Changing a minibinder against bacterial glucose-6-phosphate isomerase

The site on this bacterial glucose-6-phosphate isomerase posed a problem of mixed chemistry. Its strands displayed aliphatic and aromatic side chains among charged ones, and the neighbouring loops carried several carboxylates. A 66-residue, three-helix binder had to cover nonpolar surface while accommodating those charges. All structures and effects on binding here were computed predictions, not measurements.

Target: MDIRFLNDTKKVLYDQKWAKNAHNFELYYMDRGLDKKDELRYDITIIPSRMLGKEFVKTKGHEHIGEYGEGYMVLQGQAIYLMQKYAKAQVQDIYAVKAKKGDVVIIPPYYGHVSINPSNKTLKMANWVSEKCRACYGLFEKKQGACYYFTKSGWIKNKKYKNIPKLRFEKPLKNITKAGMAKLVDA

Starting binder: DDDDDSEFLSDEEVLPFLDTMIAYLKRRMEARGIPDDASSAGDPLYRFYRELLALRRRVVRRMRRR

Computed backbone of the complex, before any changes:
Amino acid sequence: MDIRFLNDTKKVLYDQKWAKNAHNFELYYMDRGLDKKDELRYDITIIPSRMLGKEFVKTKGHEHIGEYGEGYMVLQGQAIYLMQKYAKAQVQDIYAVKAKKGDVVIIPPYYGHVSINPSNKTLKMANWVSEKCRACYGLFEKKQGACYYFTKSGWIKNKKYKNIPKLRFEKPLKNITKAGMAKLVDA
Amino acid sequence: DDDDDSEFLSDEEVLPFLDTMIAYLKRRMEARGIPDDASSAGDPLYRFYRELLALRRRVVRRMRRR
């Protein structure tokens, strides 16, 4: 069980004045590498509901070294996944996916992401990502997070980025039914 | 047993999750003209798809169990 503390994430938060004076409490918990047999790493992440000043609790956020994709499923609560493609010193694309229990969200290759708990309930989620994938936190630390923050007042642009595109929303994927599952098992 | 105890998904829970991701990636590859064959080995979308297929085969093997 890895624990992310507030001090590990302070650089990426919207409310820096609040963050400066806040205690270094536990933000979220990760069980990484629960299955390593298949070049894919299976992780579980638990993010209790909390406000970080005016901002909803979120992961630190990162980009994938080596252009790896990642799949998430919400096991409990609700999530917002914020996907950012950054290249040539510009935000090339930015979108968010709202997901509830049972929803599946793909982080495409070439995108970094931030997971946000927007509700008053604990968020639990599972993911698969290549074991070769390494997290790169540099951009988000340098730019104080992604190009949008989700706050009590809604979505706010991060002024450290130039020419921020309008935030768009995509729908999550729904799980395949039992009928589809039974068919695949028999094959 | 121990696999059900904590934070792990069972194979029965994992398989629909894998199939959802596999189906999505296959549709995306088709839309982008990425063939489902070795000529696509350098494409990150194809690579992720193939990794999920490999994991799926192992999950199914476990579920059929010995």
């Amino acid at each position: 069980m890895d624990i992310r503390f507030l001090n590990d994430t302070k650089k990426v938060l919207y409310d820096q004045k609040w963050a400066k004076n806040a205690h270094n409490f536990e933000l979220y918990y990760m069980d990484r590498g629960l299955d390593k047999k298949d070049e894919l790493r299976y992780d579980i992440t638990i993010i209790p509901s909390r406000m970080l000043g005016k901002e909803f609790v979120k992961t630190k956020g990162h980009e994938h070294i080596g252009e790896y994709g990642e799949g998430y499923m919400v096991l409990q609560g609700q999530a917002i996944y914020l996907m950012q493609k950054y290249a040539k010193a510009q935000v090339q694309d930015i979108y968010a996916v709202k997901a509830k229990k049972g929803d599946v969200v793909i982080i495409p290759p070439y995108y970094g992401h931030v997971s946000i708990n927007p509700s008053n309930k604990t968020l639990k989620m599972a993911n698969w990502v290549s074991e070769k994938c390494r997290a790169c936190y540099g951009l988000f630390e340098k730019k104080q997070g992604a190009c949008y923050y989700f706050t009590k007042s809604g979505w706010i642009k991060n002024k450290k980025y130039k020419n921020i595109p309008k935030l768009r929303f995509e729908k999550p994927l729904k799980n395949i039914t039992k009928a589809g599952m039974a068919k695949l098992v028999d094959a | 047993d121990d696999d059900d105890d904590s934070e792990f998904l069972s194979d029965e829970e994992v398989l629909p999750f894998l199939d959802t991701m596999i189906a999505y990636l296959k549709r995306r590859m088709e839309a982008r003209g990425i063939p489902d064959d070795a000529s696509s080995a350098g494409d990150p979308l194809y690579r992720f798809y193939r990794e999920l297929l490999a994991l799926r085969r192992r999950v199914v093997r476990r579920m059929r169990r010995r």

Each trial was made from, and compared with, the best design up to that point, called the reference.

Trial 1. The Phe17Ile and Phe48Trp substitutions together reduced predicted affinity. Binder Phe17, in helix 2, had covered a target patch including Met73, Val104 and Trp128, while Phe48, in helix 3, had lain against target Gly69 and Glu70. The variant could not be placed reliably, and the two changes could not be told apart. Neither was kept.

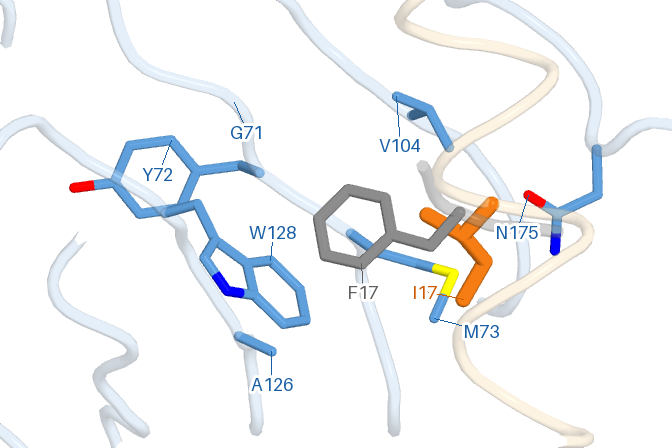
Phe17Ile overlaid on the earlier pose near target Met73, Val104 and Trp128, with the old side chain gray, the new one orange and target residues blue. These views use one predicted model apiece and draw its polar contacts as dashes; some don't hold up in repeat predictions, and the text doesn't count them.

Trial 2. Scoring of Glu7Tyr with Phe17Ile placed the variant far above the reference. In helix 1, binder Glu7 had sat near the like charge of target Asp31. Tyr7 instead met target Ile44 and Ile46 and made a backbone hydrogen bond to target Tyr42, as binder Leu9 lost its own. The smaller Ile17 retained target Met73 and Trp128, and binder Met21 now reached Trp128 too. Exchanging repulsion for nonpolar contact plausibly helped, though neither change was isolated. Both were carried forward.

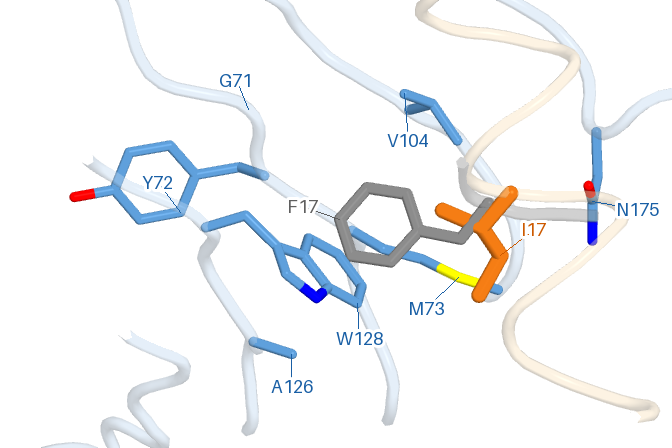
Phe17Ile among target Gly71, Met73, Val104 and Trp128.

Trial 3. Due to Arg47Tyr and Glu51Arg, both in helix 3, the modelled interaction was undermined. Binder Arg47 had hydrogen-bonded to the backbone of target Gly66 and Glu67; Tyr47 bonded to target Glu39 instead, still touching target Tyr68. Arg51 removed a like-charge pairing with Glu39, but the lost backbone bonds may have outweighed that relief. The reference stood.

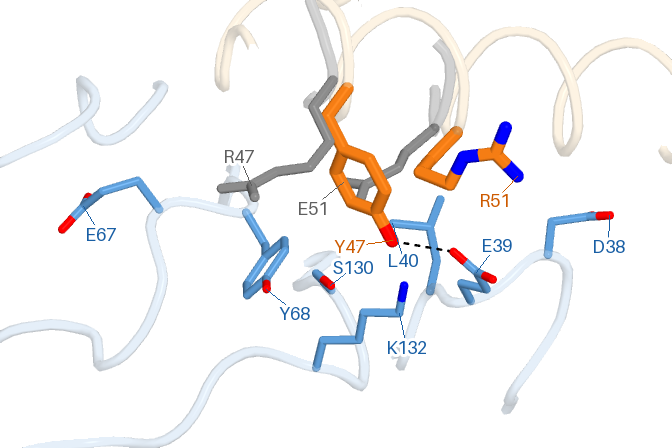
Arg47Tyr and Glu51Arg near target Glu39, Leu40, Glu67 and Tyr68.

Trial 4. After Leu9Gln and Pro44Ser, the binder was predicted to bind far more loosely. Its loop residue Leu9 had touched target Trp128, and Pro44, in helix 3, had rested against target Glu67, Pro109 and Tyr110. No dependable pose emerged, perhaps because two contacts with rings had been handed to polar side chains. Both changes were dropped.

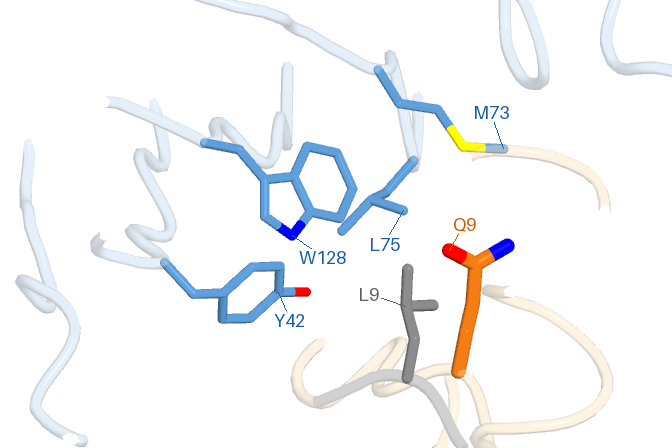
Leu9Gln overlaid on the earlier pose near target Tyr42 and Trp128.

Trial 5. Phe48Trp alone pushed predicted binding sharply downward. Binder Phe48 had fitted against target Gly69, Glu70 and Ile106. The variant's placement was uncertain, suggesting that the larger indole did not fit so close to the target backbone. This may also have contributed in trial 1. Phe48 stayed.

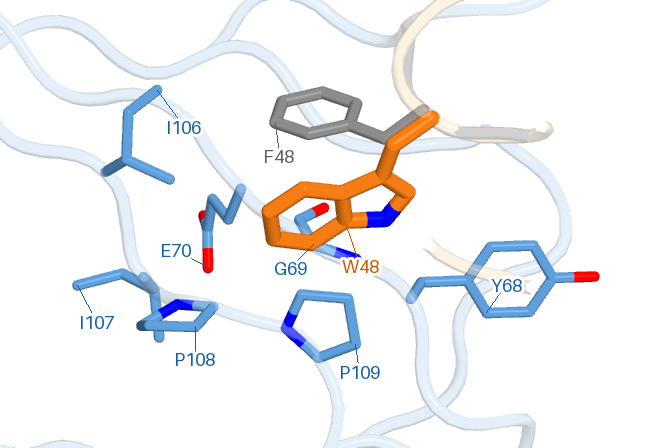
Phe48Trp overlaid on the earlier pose near target Gly69, Glu70 and Ile106.

Trial 6. The Phe8Met and Arg62Val substitutions enhanced predicted affinity. In the binder's first loop, Phe8 had only grazed target Tyr42, whereas the flexible Met8 settled on target Leu34. Position 62, in helix 3, had no persistent target contact either way, but binder Ala54 and Leu55 gained target Asp38 and Lys37, respectively. Met8 offered the more direct explanation, without being isolated. The pair entered the reference.

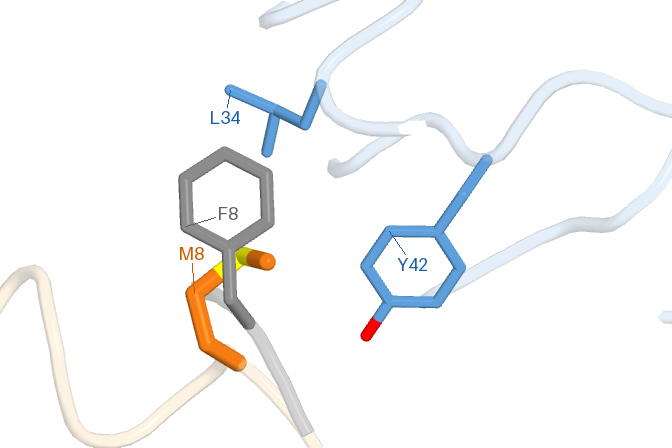
Phe8Met beside target Leu34 and Tyr42.

Trial 7. Scoring of Tyr7Leu with Pro16Ala put the variant far below the reference. Binder Tyr7 had by now been hydrogen-bonding to target Asp31 and touching target Leu34, Ile44 and Ile46. Leu7, lacking the ring and hydroxyl, kept only Ile44 and the backbone bond to target Tyr42. In helix 2, Ala16 gave up the proline's contact with target Met181. Either loss could have mattered, and both changes were discarded.

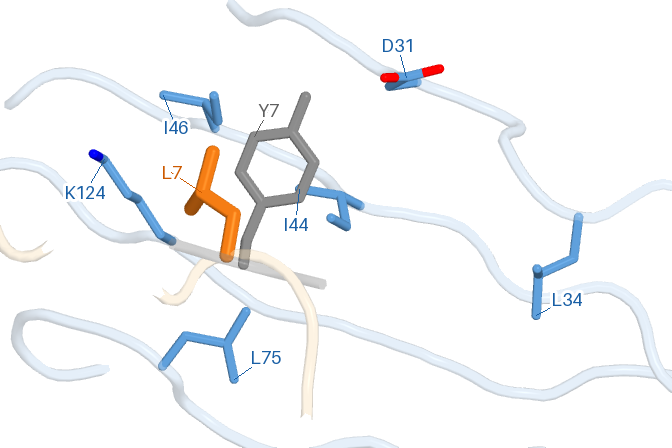
Tyr7Leu near target Asp31, Leu34, Ile44 and Ile46.

Trial 8. With Ser6Asp, the modelled interaction was essentially undisturbed. Both side chains, in binder helix 1, only brushed target Lys124, and the new carboxylate formed no salt bridge with it. Ser6 was retained.

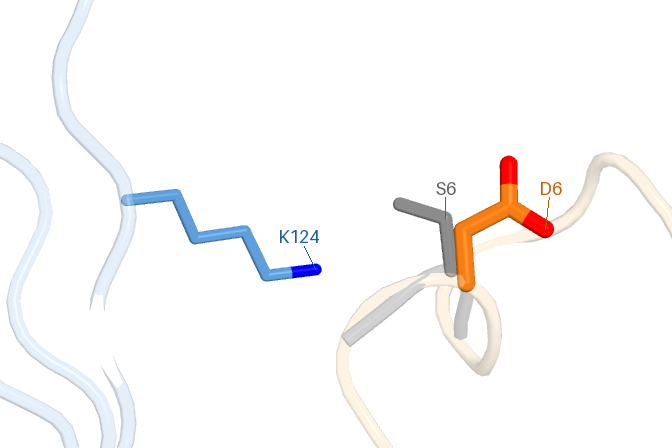
Ser6Asp beside target Lys124.

Trial 9. After Leu55Ala, the binder was expected to bind tighter. Ala55, in helix 3, touched target Lys37 and Leu40 just as leucine had. Elsewhere, binder Asp11 gained a salt bridge to Lys37, binder Val59 reached the same lysine, and binder Met8 added target Asp35. Removing bulk probably let the binder settle closer to this edge of the site. This variant became the reference.

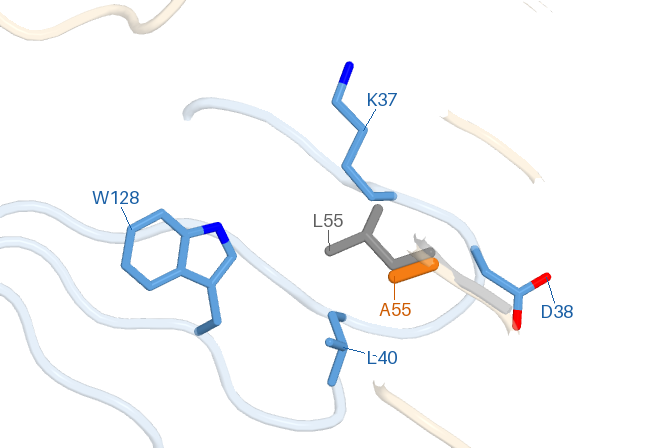
Leu55Ala near target Lys37, Asp38 and Leu40.

Trial 10. Basically, Asp4Lys moved predicted binding nowhere. This position in binder helix 1 had no lasting target contact with either charge, which probably explained the indifference. The change was not adopted.

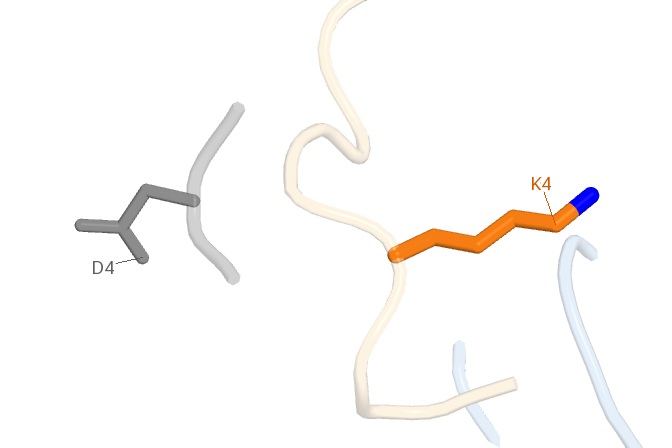
Asp4Lys, with the old binder overlaid on the new pose and no target residue close enough to draw.

Trial 11. The Leu9Tyr and Tyr24Leu substitutions greatly reduced predicted affinity. Binder Leu9 had nestled against target Tyr42 and Trp128, and Tyr24, in helix 2, had covered target Ile106 and Leu173. The model found no trustworthy arrangement. Crowding at position 9 or lost coverage at 24 could have been responsible, and neither change was kept.

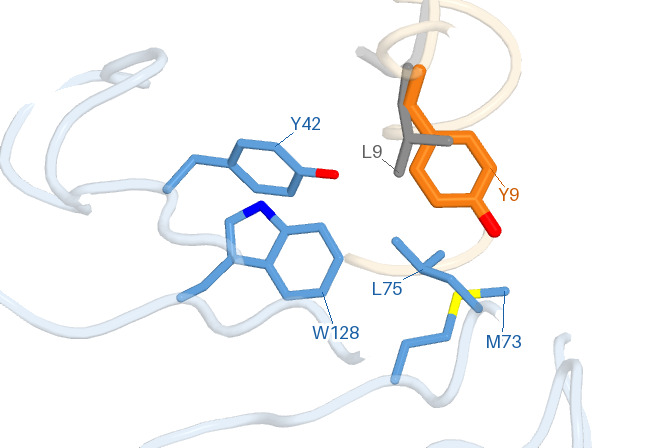
Leu9Tyr overlaid on the earlier pose near target Tyr42, Met73 and Trp128.

Trial 12. Scoring of Leu9His with Arg47Gln left the variant far below the reference, which was kept. The complex was too uncertain to read. Histidine brought polarity to the binder's contact with target Tyr42 and Trp128, while glutamine lacked the reach and charge that arginine had offered the backbone of target Gly66 and Glu67. Leucine may suit position 9 in both shape and greasiness, but it was never replaced alone.

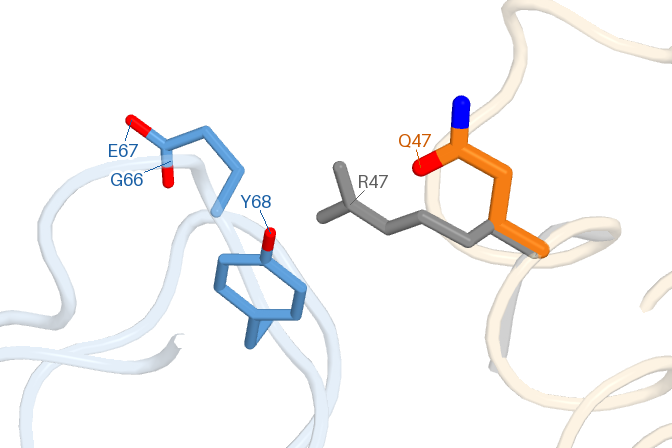
Arg47Gln overlaid on the earlier pose near target Gly66, Glu67 and Tyr68.

Trial 13. Under Asp19Asn and Arg28Gln, both in helix 2, the predicted interaction remained about the same. Binder Asp19 had skimmed target Ile176 and Leu184, and Arg28 had skimmed target Pro108. The neutral amides lost these marginal contacts at little apparent cost. The reference was unchanged.

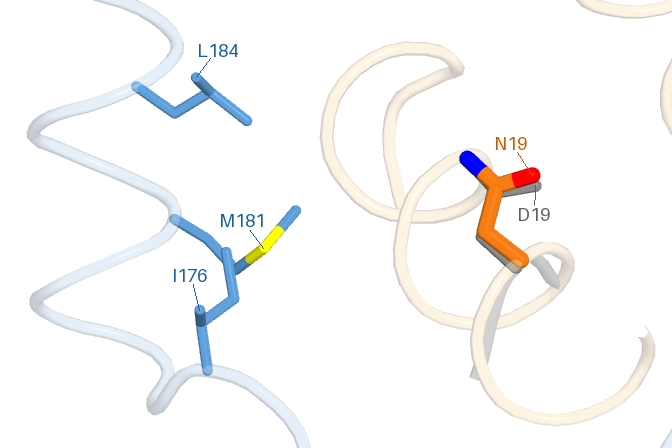
Asp19Asn near target Ile176, Met181 and Leu184.

Trial 14. After Ile17Ser, the binder was predicted to bind much more loosely, with no well-defined pose. Binder Ile17 had sat on target Met73 and Trp128. A small hydroxyl side chain presumably left that hydrophobic patch poorly covered, so isoleucine stayed.

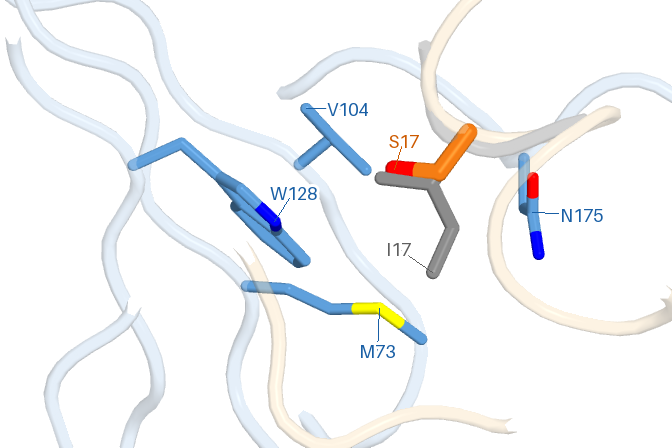
Ile17Ser overlaid on the earlier pose near target Met73, Val104 and Trp128.

Trial 15. Pro44Met with Phe48Leu drove predicted binding steeply downward and left the placement unresolved. The binder lost both the compact proline against target Pro109 and Tyr110 and the flat ring against target Gly69, Glu70 and Ile106. Both replacements were nonpolar, so shape seemed to matter at one or both positions. They were set aside.

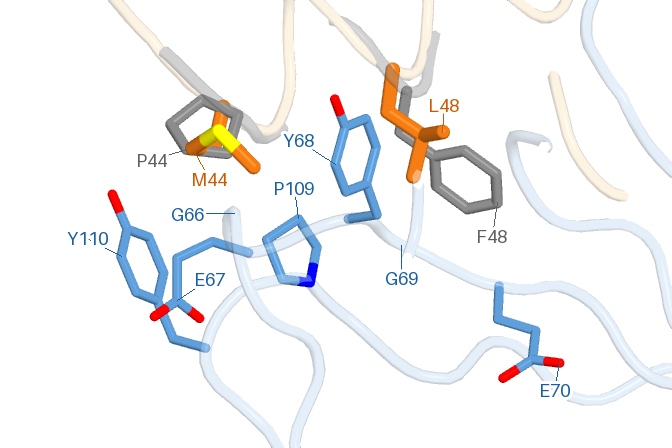
Phe48Leu and Pro44Met overlaid on the earlier pose near target Gly69, Glu70, Pro109 and Tyr110.

Trial 16. The Ile17Thr and Ala23Gly substitutions cut predicted affinity severely and were not kept. No pose was credible. Threonine preserved branching but brought a hydroxyl to target Met73 and Trp128, echoing trial 14. Binder Ala23 had made no regular target contact, though glycine could have weakened helix 2.

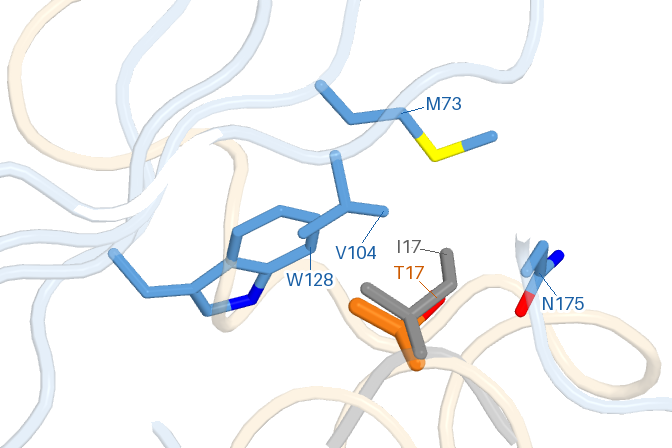
Ile17Thr overlaid on the earlier pose near target Met73 and Trp128.

Trial 17. Scoring of Ile17Glu placed it far below the reference, again without a reliable complex. Burying a carboxylate against target Met73 and Trp128 would carry a heavy desolvation cost, consistent with a need for nonpolar contact here. Binder Ile17 remained.

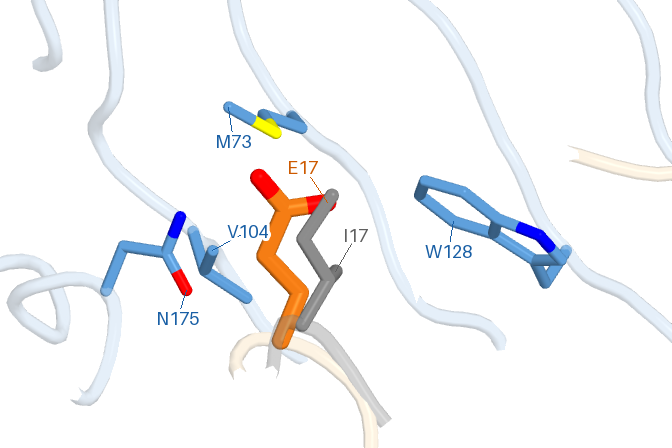
Ile17Glu overlaid on the earlier pose near target Met73, Val104 and Trp128.

Trial 18. Following Met8Leu and Ala23Glu, the modelled interaction was largely unaffected. Binder Leu8 held target Leu34 but lost target Asp35, and Glu23, like alanine, stayed out of steady reach of the target. Either aliphatic residue appeared adequate at position 8. The reference was retained.

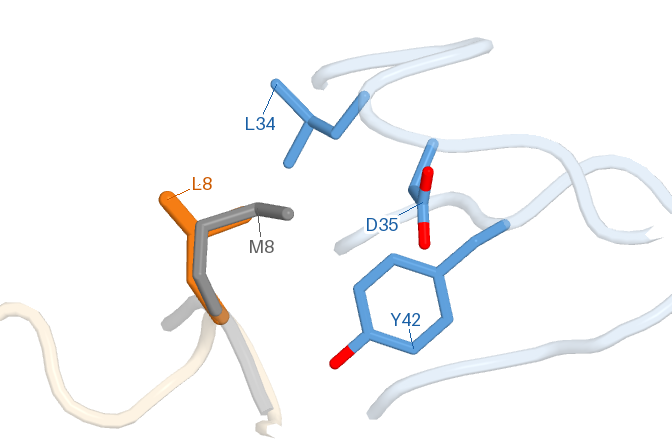
Met8Leu near target Leu34, Asp35 and Tyr42.

The best design overall came from trial 9 and carried Glu7Tyr, Phe8Met, Phe17Ile, Leu55Ala and Arg62Val. It ranked far above the start, with a confidently predicted interface.

Final binder: DDDDDSYMLSDEEVLPILDTMIAYLKRRMEARGIPDDASSAGDPLYRFYRELLAARRRVVRVMRRR

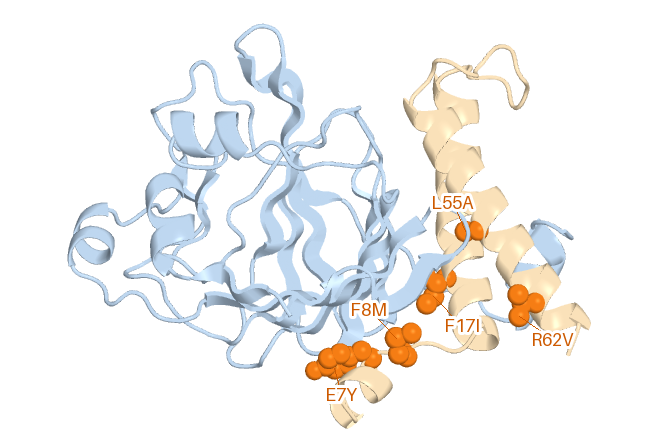
The final complex, with the target pale blue, the binder pale orange and side chains differing from the start as orange spheres.

The predictions favored a nonpolar centre: binder Ile17 on target Met73 and Trp128, flanked by binder Leu9 and Met21, with binder Tyr24 over target Ile106 and Leu173. Binder Thr20, never varied, added hydrogen bonds to target Asn175 and Ile176. Near the binder's N-terminus, they favored tyrosine at 7 against target Ile44 and Ile46, and methionine or leucine at 8 against target Leu34. In helix 3, they favored Pro44 against target Pro109 and Tyr110, Arg47 bonded to the target's loop backbone, Phe48 over target Gly69, and a small residue at 55, which accompanied a salt bridge from binder Asp11 to target Lys37.

The clearest things to avoid, by prediction, were polar or charged residues at binder position 17, tryptophan at 48 and leucine's bulk at 55. Replacing binder Tyr7, Leu9, Tyr24, Pro44 or Arg47 also fared badly, though only in paired changes. Changes of charge at the binder's peripheral positions 4, 6, 19, 23 and 28 made little predicted difference.